The target is a bacterial PAS domain-containing protein.

Target sequence: MRQGPHDELPIDRLFEESSDPVYIIDPPRDRIVEANAAGCRMLEYTREELLATPISDIHPAELPQLQTFFDVALADGANWTIALSCRTKSGKFLPTELALYLLDTGKELYVVGLLRDRSEHRG

Starting minibinder: SPSNYKVVIPPPHPLSLAALRATAKAIQRLLQRELDESGEIDNVTVIIRNAGDKEDVVFFLYQDGDRVRFREERRPRQ

The two are predicted to dock like this:
């Protein structure tokens, strides 16, 4: 079994780029605290940029709806919608499906976000 | 019971196995940061139930020394 930087970093990035976008969100701090490569690519941010960008800057046109959506997930343990769109860094509007799941680490409450592009590519 | 597990309720459509594993990896990285900062974490159990699947996918995330590790299992629905 061979192990090395190439096995862990470049191969993981290739597999991460084929994965669905995943985020971990700290709603009270208006921050994304983790994201995979697919999540960064979908929103057109680097990971460093995304973790430094308030969520309110990513969803400015839908912020009240997004805050309510987070509040339900925090209260009920989950929430789901197709009514929210994301604005990428370049300004492209993506119709999306967003599922939220409560994550309680014992120290903090977070929300896991699974984002799927609904552009259909056919139309 | 301890607050060291979560039940994940899937959306109306199934999530791919790649999405489930990406989720577990994201949680592992977050918990690793918490372990690095505080020296300890609570174990976390993530149960993912896709509509139409006969089994849940379960990720157990746990502390092993200074590392956060995880195991993946399939569990019949109860």
């Amino acid at each position: 079994m061979r192990q090395g930087p190439h096995d862990e970093l470049p191969i993981d990035r290739l597999f991460e780029e084929s994965s669905d976008p995943v985020y971990i969100i700290d709603p009270p701090r208006d921050r994304i605290v983790e994201a995979n490569a697919a999540g960064c690519r979908m929103l057109e941010y680097t990971r460093e940029e995304l973790l430094a960008t308030p969520i309110s800057d990513i969803h400015p046109a839908e912020l009240p709806q997004l805050q309510t959506f987070f509040d339900v997930a925090l209260a009920d343990g989950a929430n789901w919608t197709i009514a929210l769109s994301c604005r990428t860094k370049s300004g492209k509007f993506l119709p999306t499906e967003l599922a939220l799941y409560l994550l309680d680490t014992g120290k903090e409450l977070y929300v896991v976000g699974l984002l799927r592009d609904r552009s259909e590519h056919r139309g | 019971s301890p607050s060291n597990y979560k039940v994940v309720i899937p959306p109306p459509h199934p999530l791919s196995l790649a999405a489930l594993r990406a989720t577990a990896k994201a949680i592992q990285r977050l918990l690793q940061r918490e372990l690095d900062e505080s020296g300890e974490i609570d174990n976390v159990t993530v149960i993912i139930r896709n509509a139409g699947d006969k089994e849940d996918v379960v990720f157990f995330l746990y502390q092993d020394g200074d590392r956060v590790r995880f195991r993946e299992e399939r569990r019949p629905r109860q």

All structures and binding outcomes here come from computation, not from experiment.

## Design 1

Q: Is K25->N + I27->F predicted to make the binder–target association less stable?

A: Yes, less stable. Binder N25 gains hydrogen bonds to the target backbone at I11, L14 and F15, and F27 extends the old packing on target L103 and V112 to Y101 and L102. But the helix carrying both shifts, and binder L15 and L31 lose their packing, which may outweigh the gains.

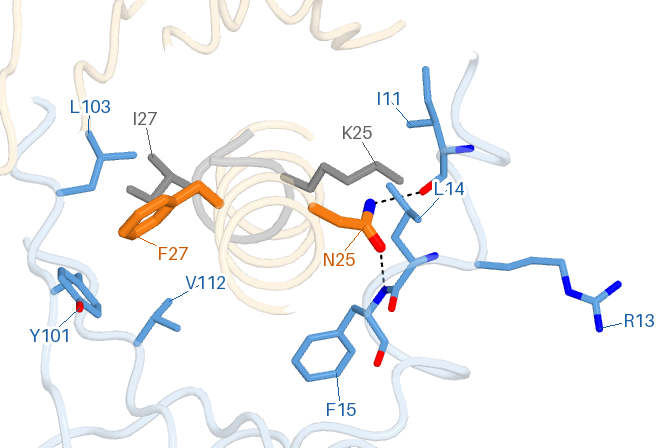
K25->N + I27->F near target F15, Y101 and L103, with old side chains gray, new ones orange and target residues blue. These views use one predicted model apiece and draw its polar contacts as dashes; the text follows the consensus of the predictions, so the two can differ.

## Design 2

Q: If the binder carried A26->V, would its predicted binding get stronger?

A: No, it stays about the same. Alanine at this helix position touches target I24, while valine also reaches V22 and E34 through N36. The pose shifts and binder H13 stops packing on target E97, perhaps cancelling the benefit. The parent sequence stays.

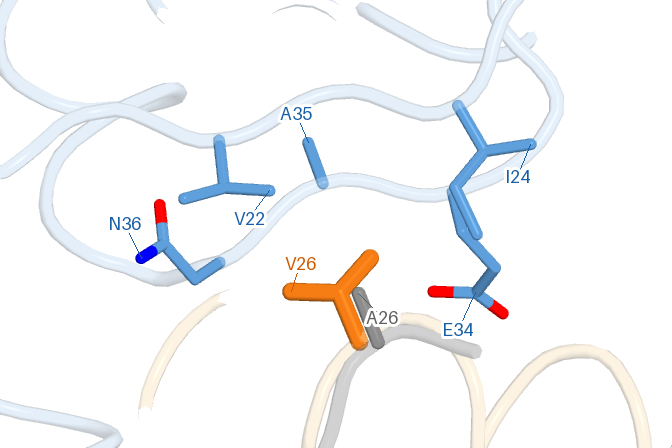
A26->V beside target V22, I24 and E34.

## Design 3

Q: Does V8->I + A26->L gain or lose predicted affinity against the parent sequence?

A: It gains, and becomes the parent sequence. Binder I8, on the first strand, packs on target Y101 as valine did. L26 spreads across target V22 through I24 and E34 through N36. Better filling of that patch is the likely reason, though neither change is tested alone.

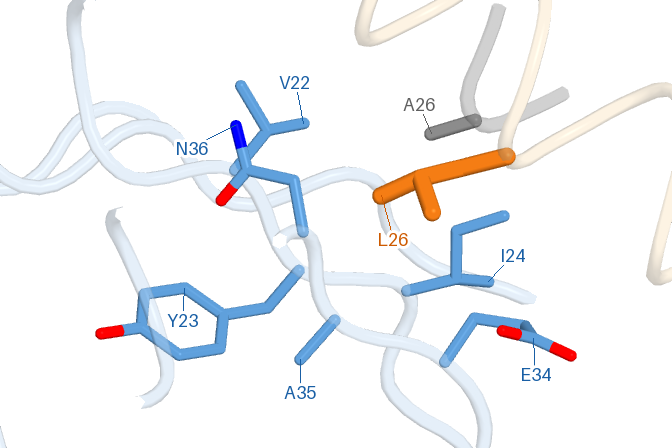
A26->L against target V22, Y23, I24 and N36.

## Design 4

Q: Does I8->Y + L31->S disrupt the modelled association?

A: Yes, severely, and no reliable pose emerges. In the parent sequence, I8 rests on target Y101 and helix residue L31 on target T105. Tyrosine may be too bulky or serine too small and polar, but we cannot tell which.

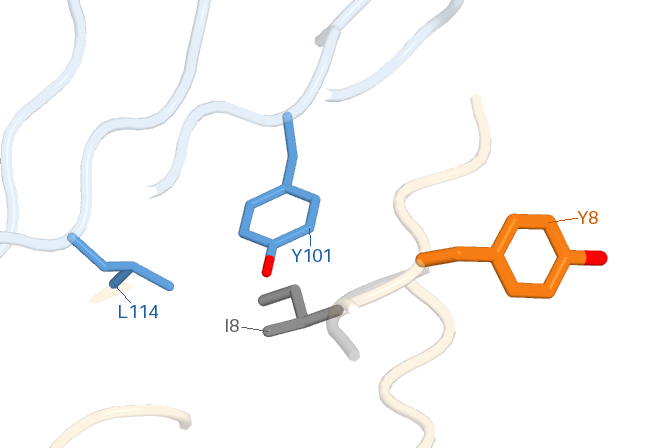
I8->Y laid onto the earlier pose, near target Y101 and L114.

## Design 5

Q: Which word fits the predicted binding of N4->S + E40->K, stronger or weaker?

A: Neither; it is about equal, and the parent sequence stays. Serine gives up the hydrogen bond from binder N4 to the backbone of target D104, and K40 loses a faint touch on target K107. Both loop contacts appear dispensable.

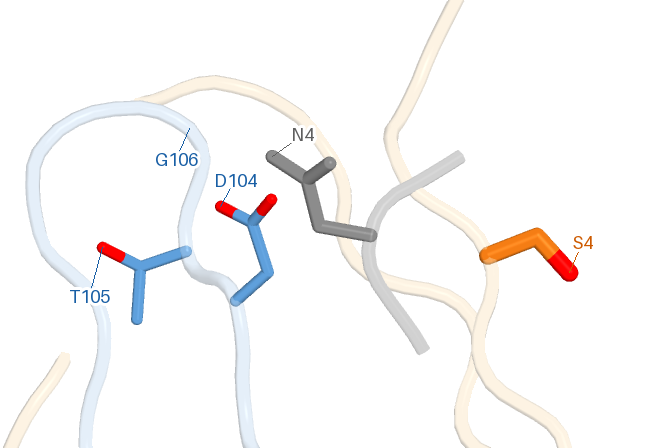
N4->S near target D104, T105 and G106.

## Design 6

Q: A colleague expects R29->Y + R33->W + E40->K to bind more poorly than the parent sequence. Do the predictions agree?

A: Yes, far more poorly. Both helix arginines form salt bridges with target E34 and hydrogen bonds to the nearby backbone. Y29 keeps only packing, and W33 has no lasting contact. K40 makes a backbone hydrogen bond to target K107 and was tolerated earlier, so suspicion falls on the aromatic replacements.

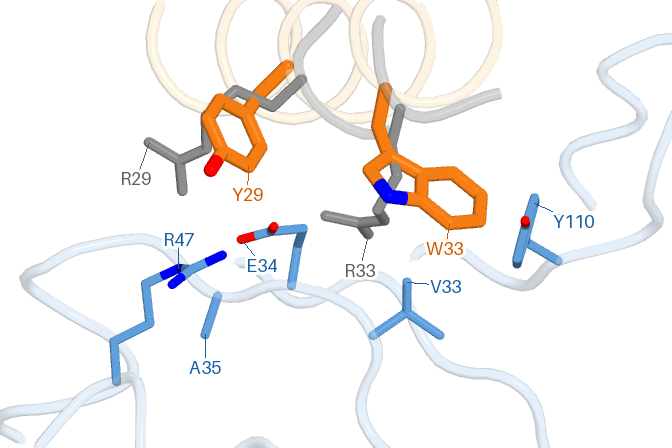
R29->Y + R33->W near target V33, E34 and R47.

## Design 7

Q: Does E34->D + I41->F make the computed association less stable?

A: Yes, it does. Binder E34 hydrogen-bonds to target T105 and Y110, whereas aspartate only grazes K107, probably because it is one carbon shorter. F41, in a loop, also loses a marginal contact with target K107.

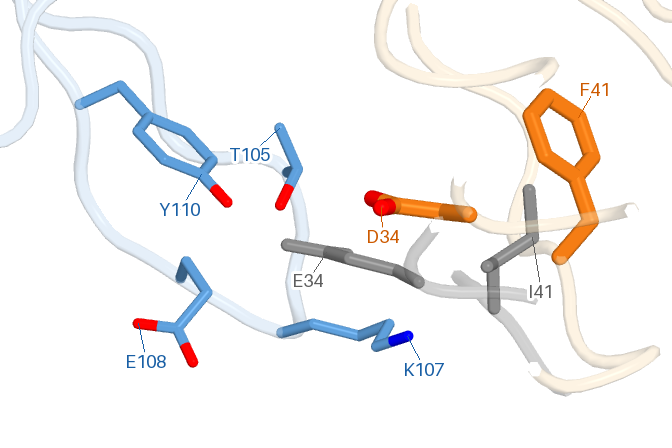
E34->D + I41->F near target T105, K107 and Y110.

## Design 8

Q: With A18->Q, would the binder be expected to bind more strongly?

A: No, about as before, so the change is not kept. Alanine at this helix position brushes target F15 and S19, and glutamine brushes S18 and D20. The longer side chain seems to find no firm partner.

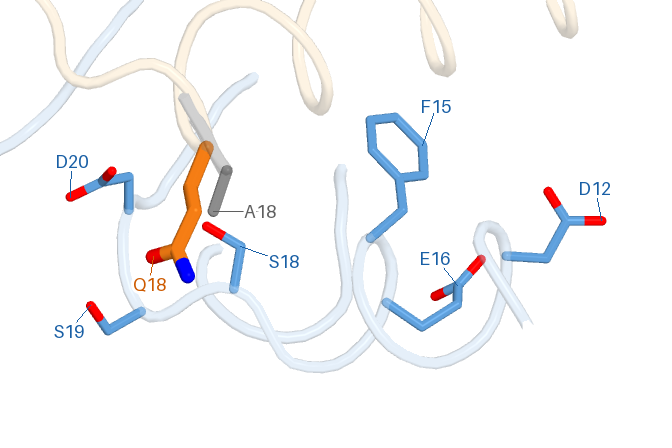
A18->Q near target F15, S18, S19 and D20.

## Design 9

Q: Is affinity predicted to rise or fall with R21->A + T23->I + R29->Y?

A: It falls sharply, and the binder adopts a different pose. A21 now packs on target I11, L14 and F15, while I23 makes only glancing contact, as threonine did. Position 29 loses its hold on target E34 entirely. Y29 again accompanies a large loss, but these three helix changes cannot be separated.

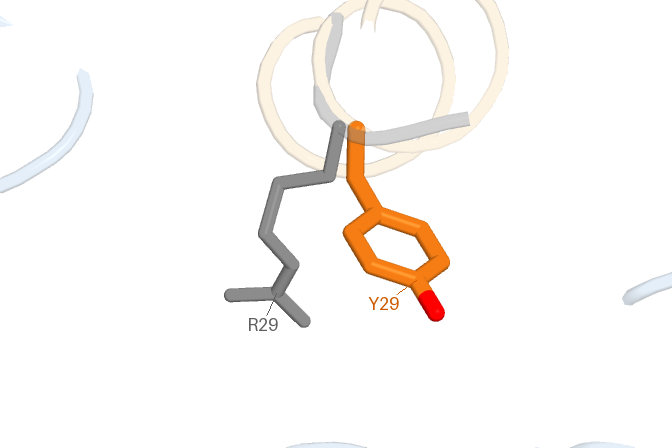
R29->Y with the old binder laid onto the new pose, where no target residue is close enough to draw.

## Design 10

Q: Is A19->S predicted to disrupt association with the target?

A: No, it promotes association, giving a new parent sequence. Alanine at this helix position only packs on target D20. Serine's hydroxyl suits that acidic loop residue, and hydrogen bonds form to both its side chain and backbone. These probably explain the gain, although the pose also shifts, bringing binder Y5 against target D104 through G106.

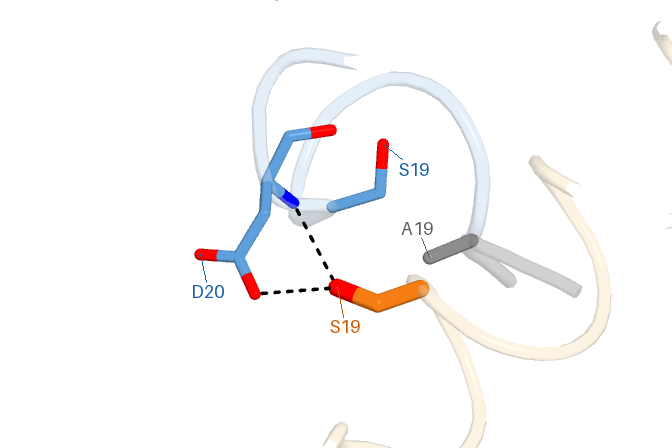
A19->S beside target S19 and D20.

## Design 11

Q: Stronger or weaker: how does L31->F + D42->E + R71->K bind in the prediction?

A: Much weaker. F31 packs on target T105 as leucine did, and the other two positions lose only faint contacts. Elsewhere, binder V7 leaves target L103, and binder P12 leaves target W80 and A99. The local contacts do not explain so large a drop.

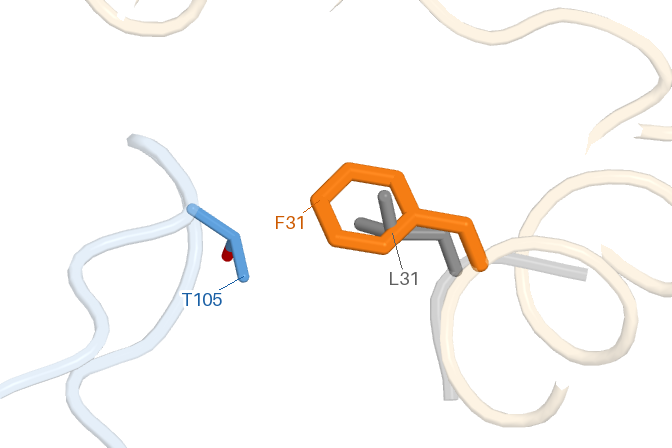
L31->F beside target T105.

## Design 12

Q: Is my colleague's hunch, that V7->A + P10->L + T23->I binds more poorly, borne out computationally?

A: No, it binds more strongly and becomes the parent sequence. Binder A7 still packs on target L103, and L10 keeps the backbone hydrogen bond to target Y101. Where threonine barely reached, I23 packs on hydrophobic target V22 and L114. Binder K6 also pairs backbones with target D104. Either gain may matter, and I23 did not rescue design 9.

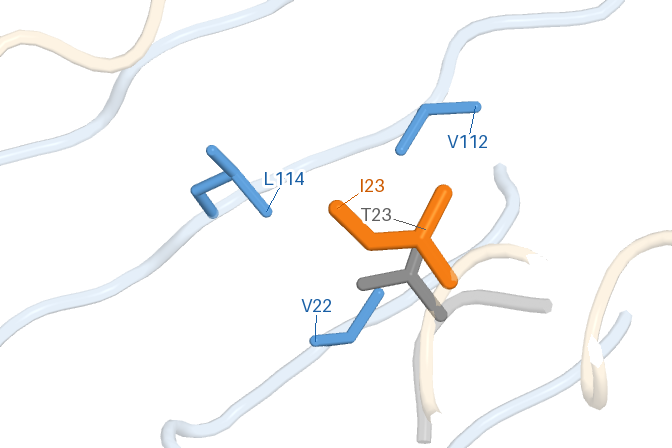
T23->I against target V22, V112 and L114.

## Design 13

Q: Would L10->I + S16->R be expected to destabilize the complex?

A: No, stability is about the same, and the parent sequence stays. Binder position 10 bonds to target Y101 through its backbone, which isoleucine preserves. Loop residue R16 turns a faint contact with target S18 into packing and a hydrogen bond, with no net benefit.

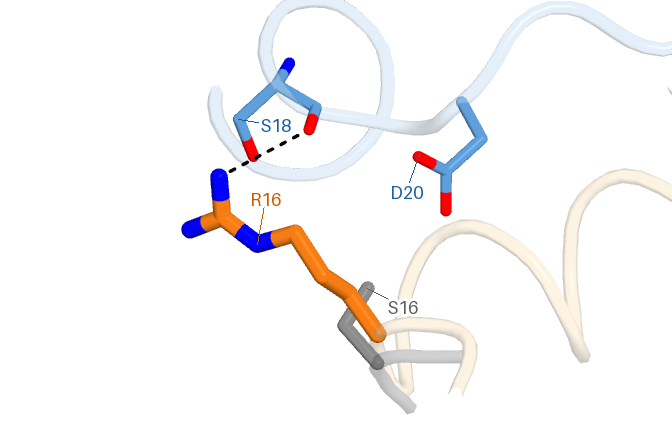
S16->R near target S18 and D20.

## Design 14

Q: If the binder carried I23->Q + L31->E + R67->E, would modelled binding strengthen?

A: No, it would weaken greatly. Q23 keeps target V22 but trades L114 for V112, E31 still meets target T105, and E67 newly touches target P10. The pose shifts, and the binder's backbone bonds to target D104 and Y101 disappear. Polar groups may be costly where hydrophobic side chains sat.

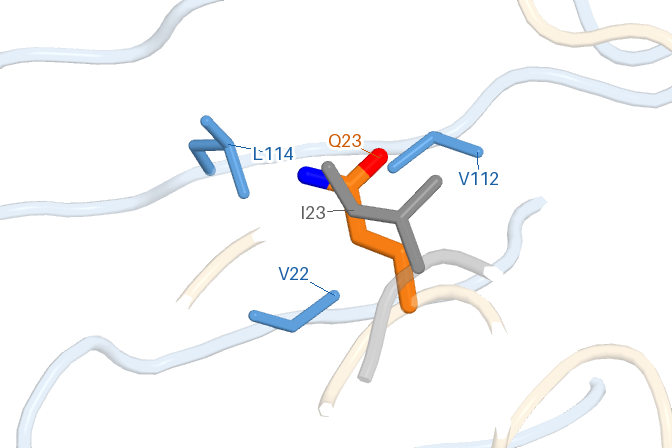
I23->Q near target V22, V112 and L114.

## Design 15

Q: Does L26->K + R33->L + E34->D gain or lose computed affinity?

A: It loses a great deal. K26 forms salt bridges with target D12 and E34 but gives up much of leucine's packing and lies near positive target R47. L33 loses arginine's bonds to target V33 and E34. Binder D34 loses the hydrogen bond to target T105 and approaches negative E108. Any of these could contribute.

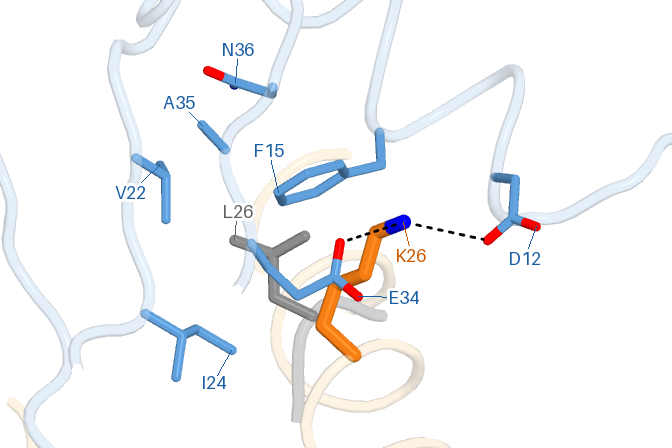
L26->K among target D12, F15, I24 and E34.

## Design 16

Q: Does K6->R + R67->L disrupt the predicted association?

A: Yes, badly. Binder K6 pairs backbones with target D104, but R6 only skims it, and position 67 has no lasting contact either way. The pose shifts, taking binder A7 off target L103 and L10 off target Y101. Why these changes dislodge the segment is unclear.

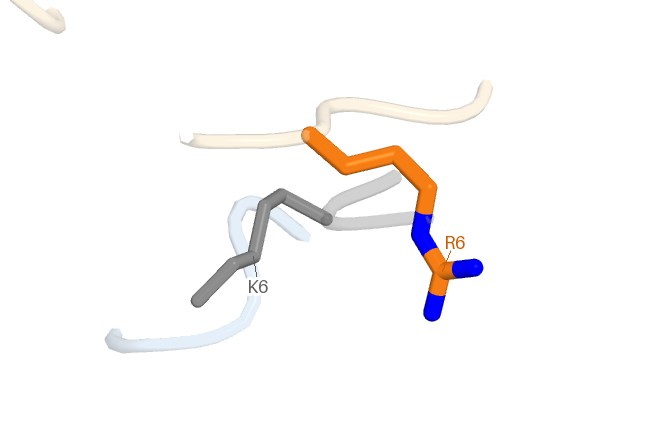
K6->R with the old binder laid onto the new pose, where no target residue is near enough to draw.

## Design 17

Q: Is predicted binding stronger or weaker with R29->K?

A: Neither; it is about equal, so arginine stays. Lysine still packs on target E34 but loses the salt bridge and the hydrogen bond to target A35. It also no longer sits close to positive target R47, which may compensate. That salt bridge alone therefore seems unlikely to explain the losses with tyrosine.

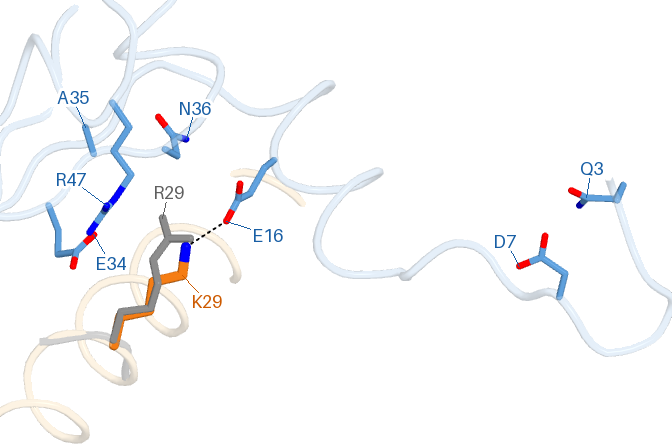
R29->K near target E34, A35 and R47.

## What the target wants

Design 12 is the best overall, carrying V7->A + V8->I + P10->L + A19->S + T23->I + A26->L. It has a confidently modelled interface and is predicted to bind far better than the start.

Final sequence: SPSNYKAIILPPHPLSLASLRAIAKLIQRLLQRELDESGEIDNVTVIIRNAGDKEDVVFFLYQDGDRVRFREERRPRQ

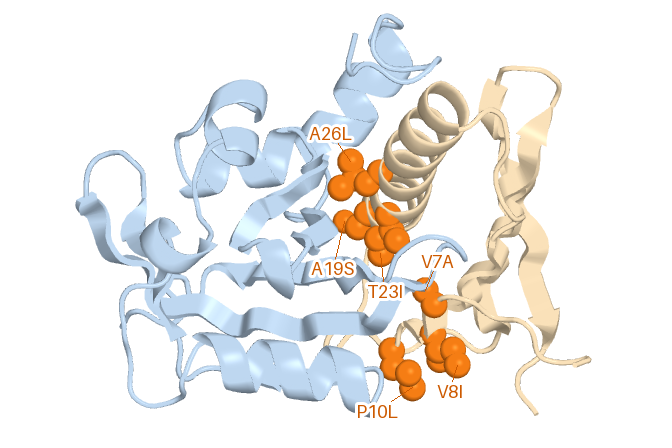
The final complex, with the target pale blue, the binder pale orange and side chains that differ from the start as orange spheres.

The predictions favor a binder helix with aliphatic side chains on the target's strands: I23 on V22 and L114, L26 across V22 through I24 and E34 through N36, I27 on L103, and L30 on I24 and Y110. Binder L31 rests on target T105, and every design replacing it fares far worse, always alongside other changes.

Around that core they favor serine at 19 for target D20, the only gain traced to a single change. They also favor arginine or lysine at 29 and arginine at 33 facing target E34, and glutamate at 34 reaching target T105. Binder K6 and L10 hold target D104 and Y101 through backbone bonds, while binder P12 packs on target W80 and H13 hydrogen-bonds to target E97 and R116.

On the evidence of combined changes, the predictions disfavor polar or charged residues at 23, 26 and 31, aromatics at 8, 27, 29, 31 and 33, aspartate at 34, and anything that pulls residues 6 through 10 off the target's strand.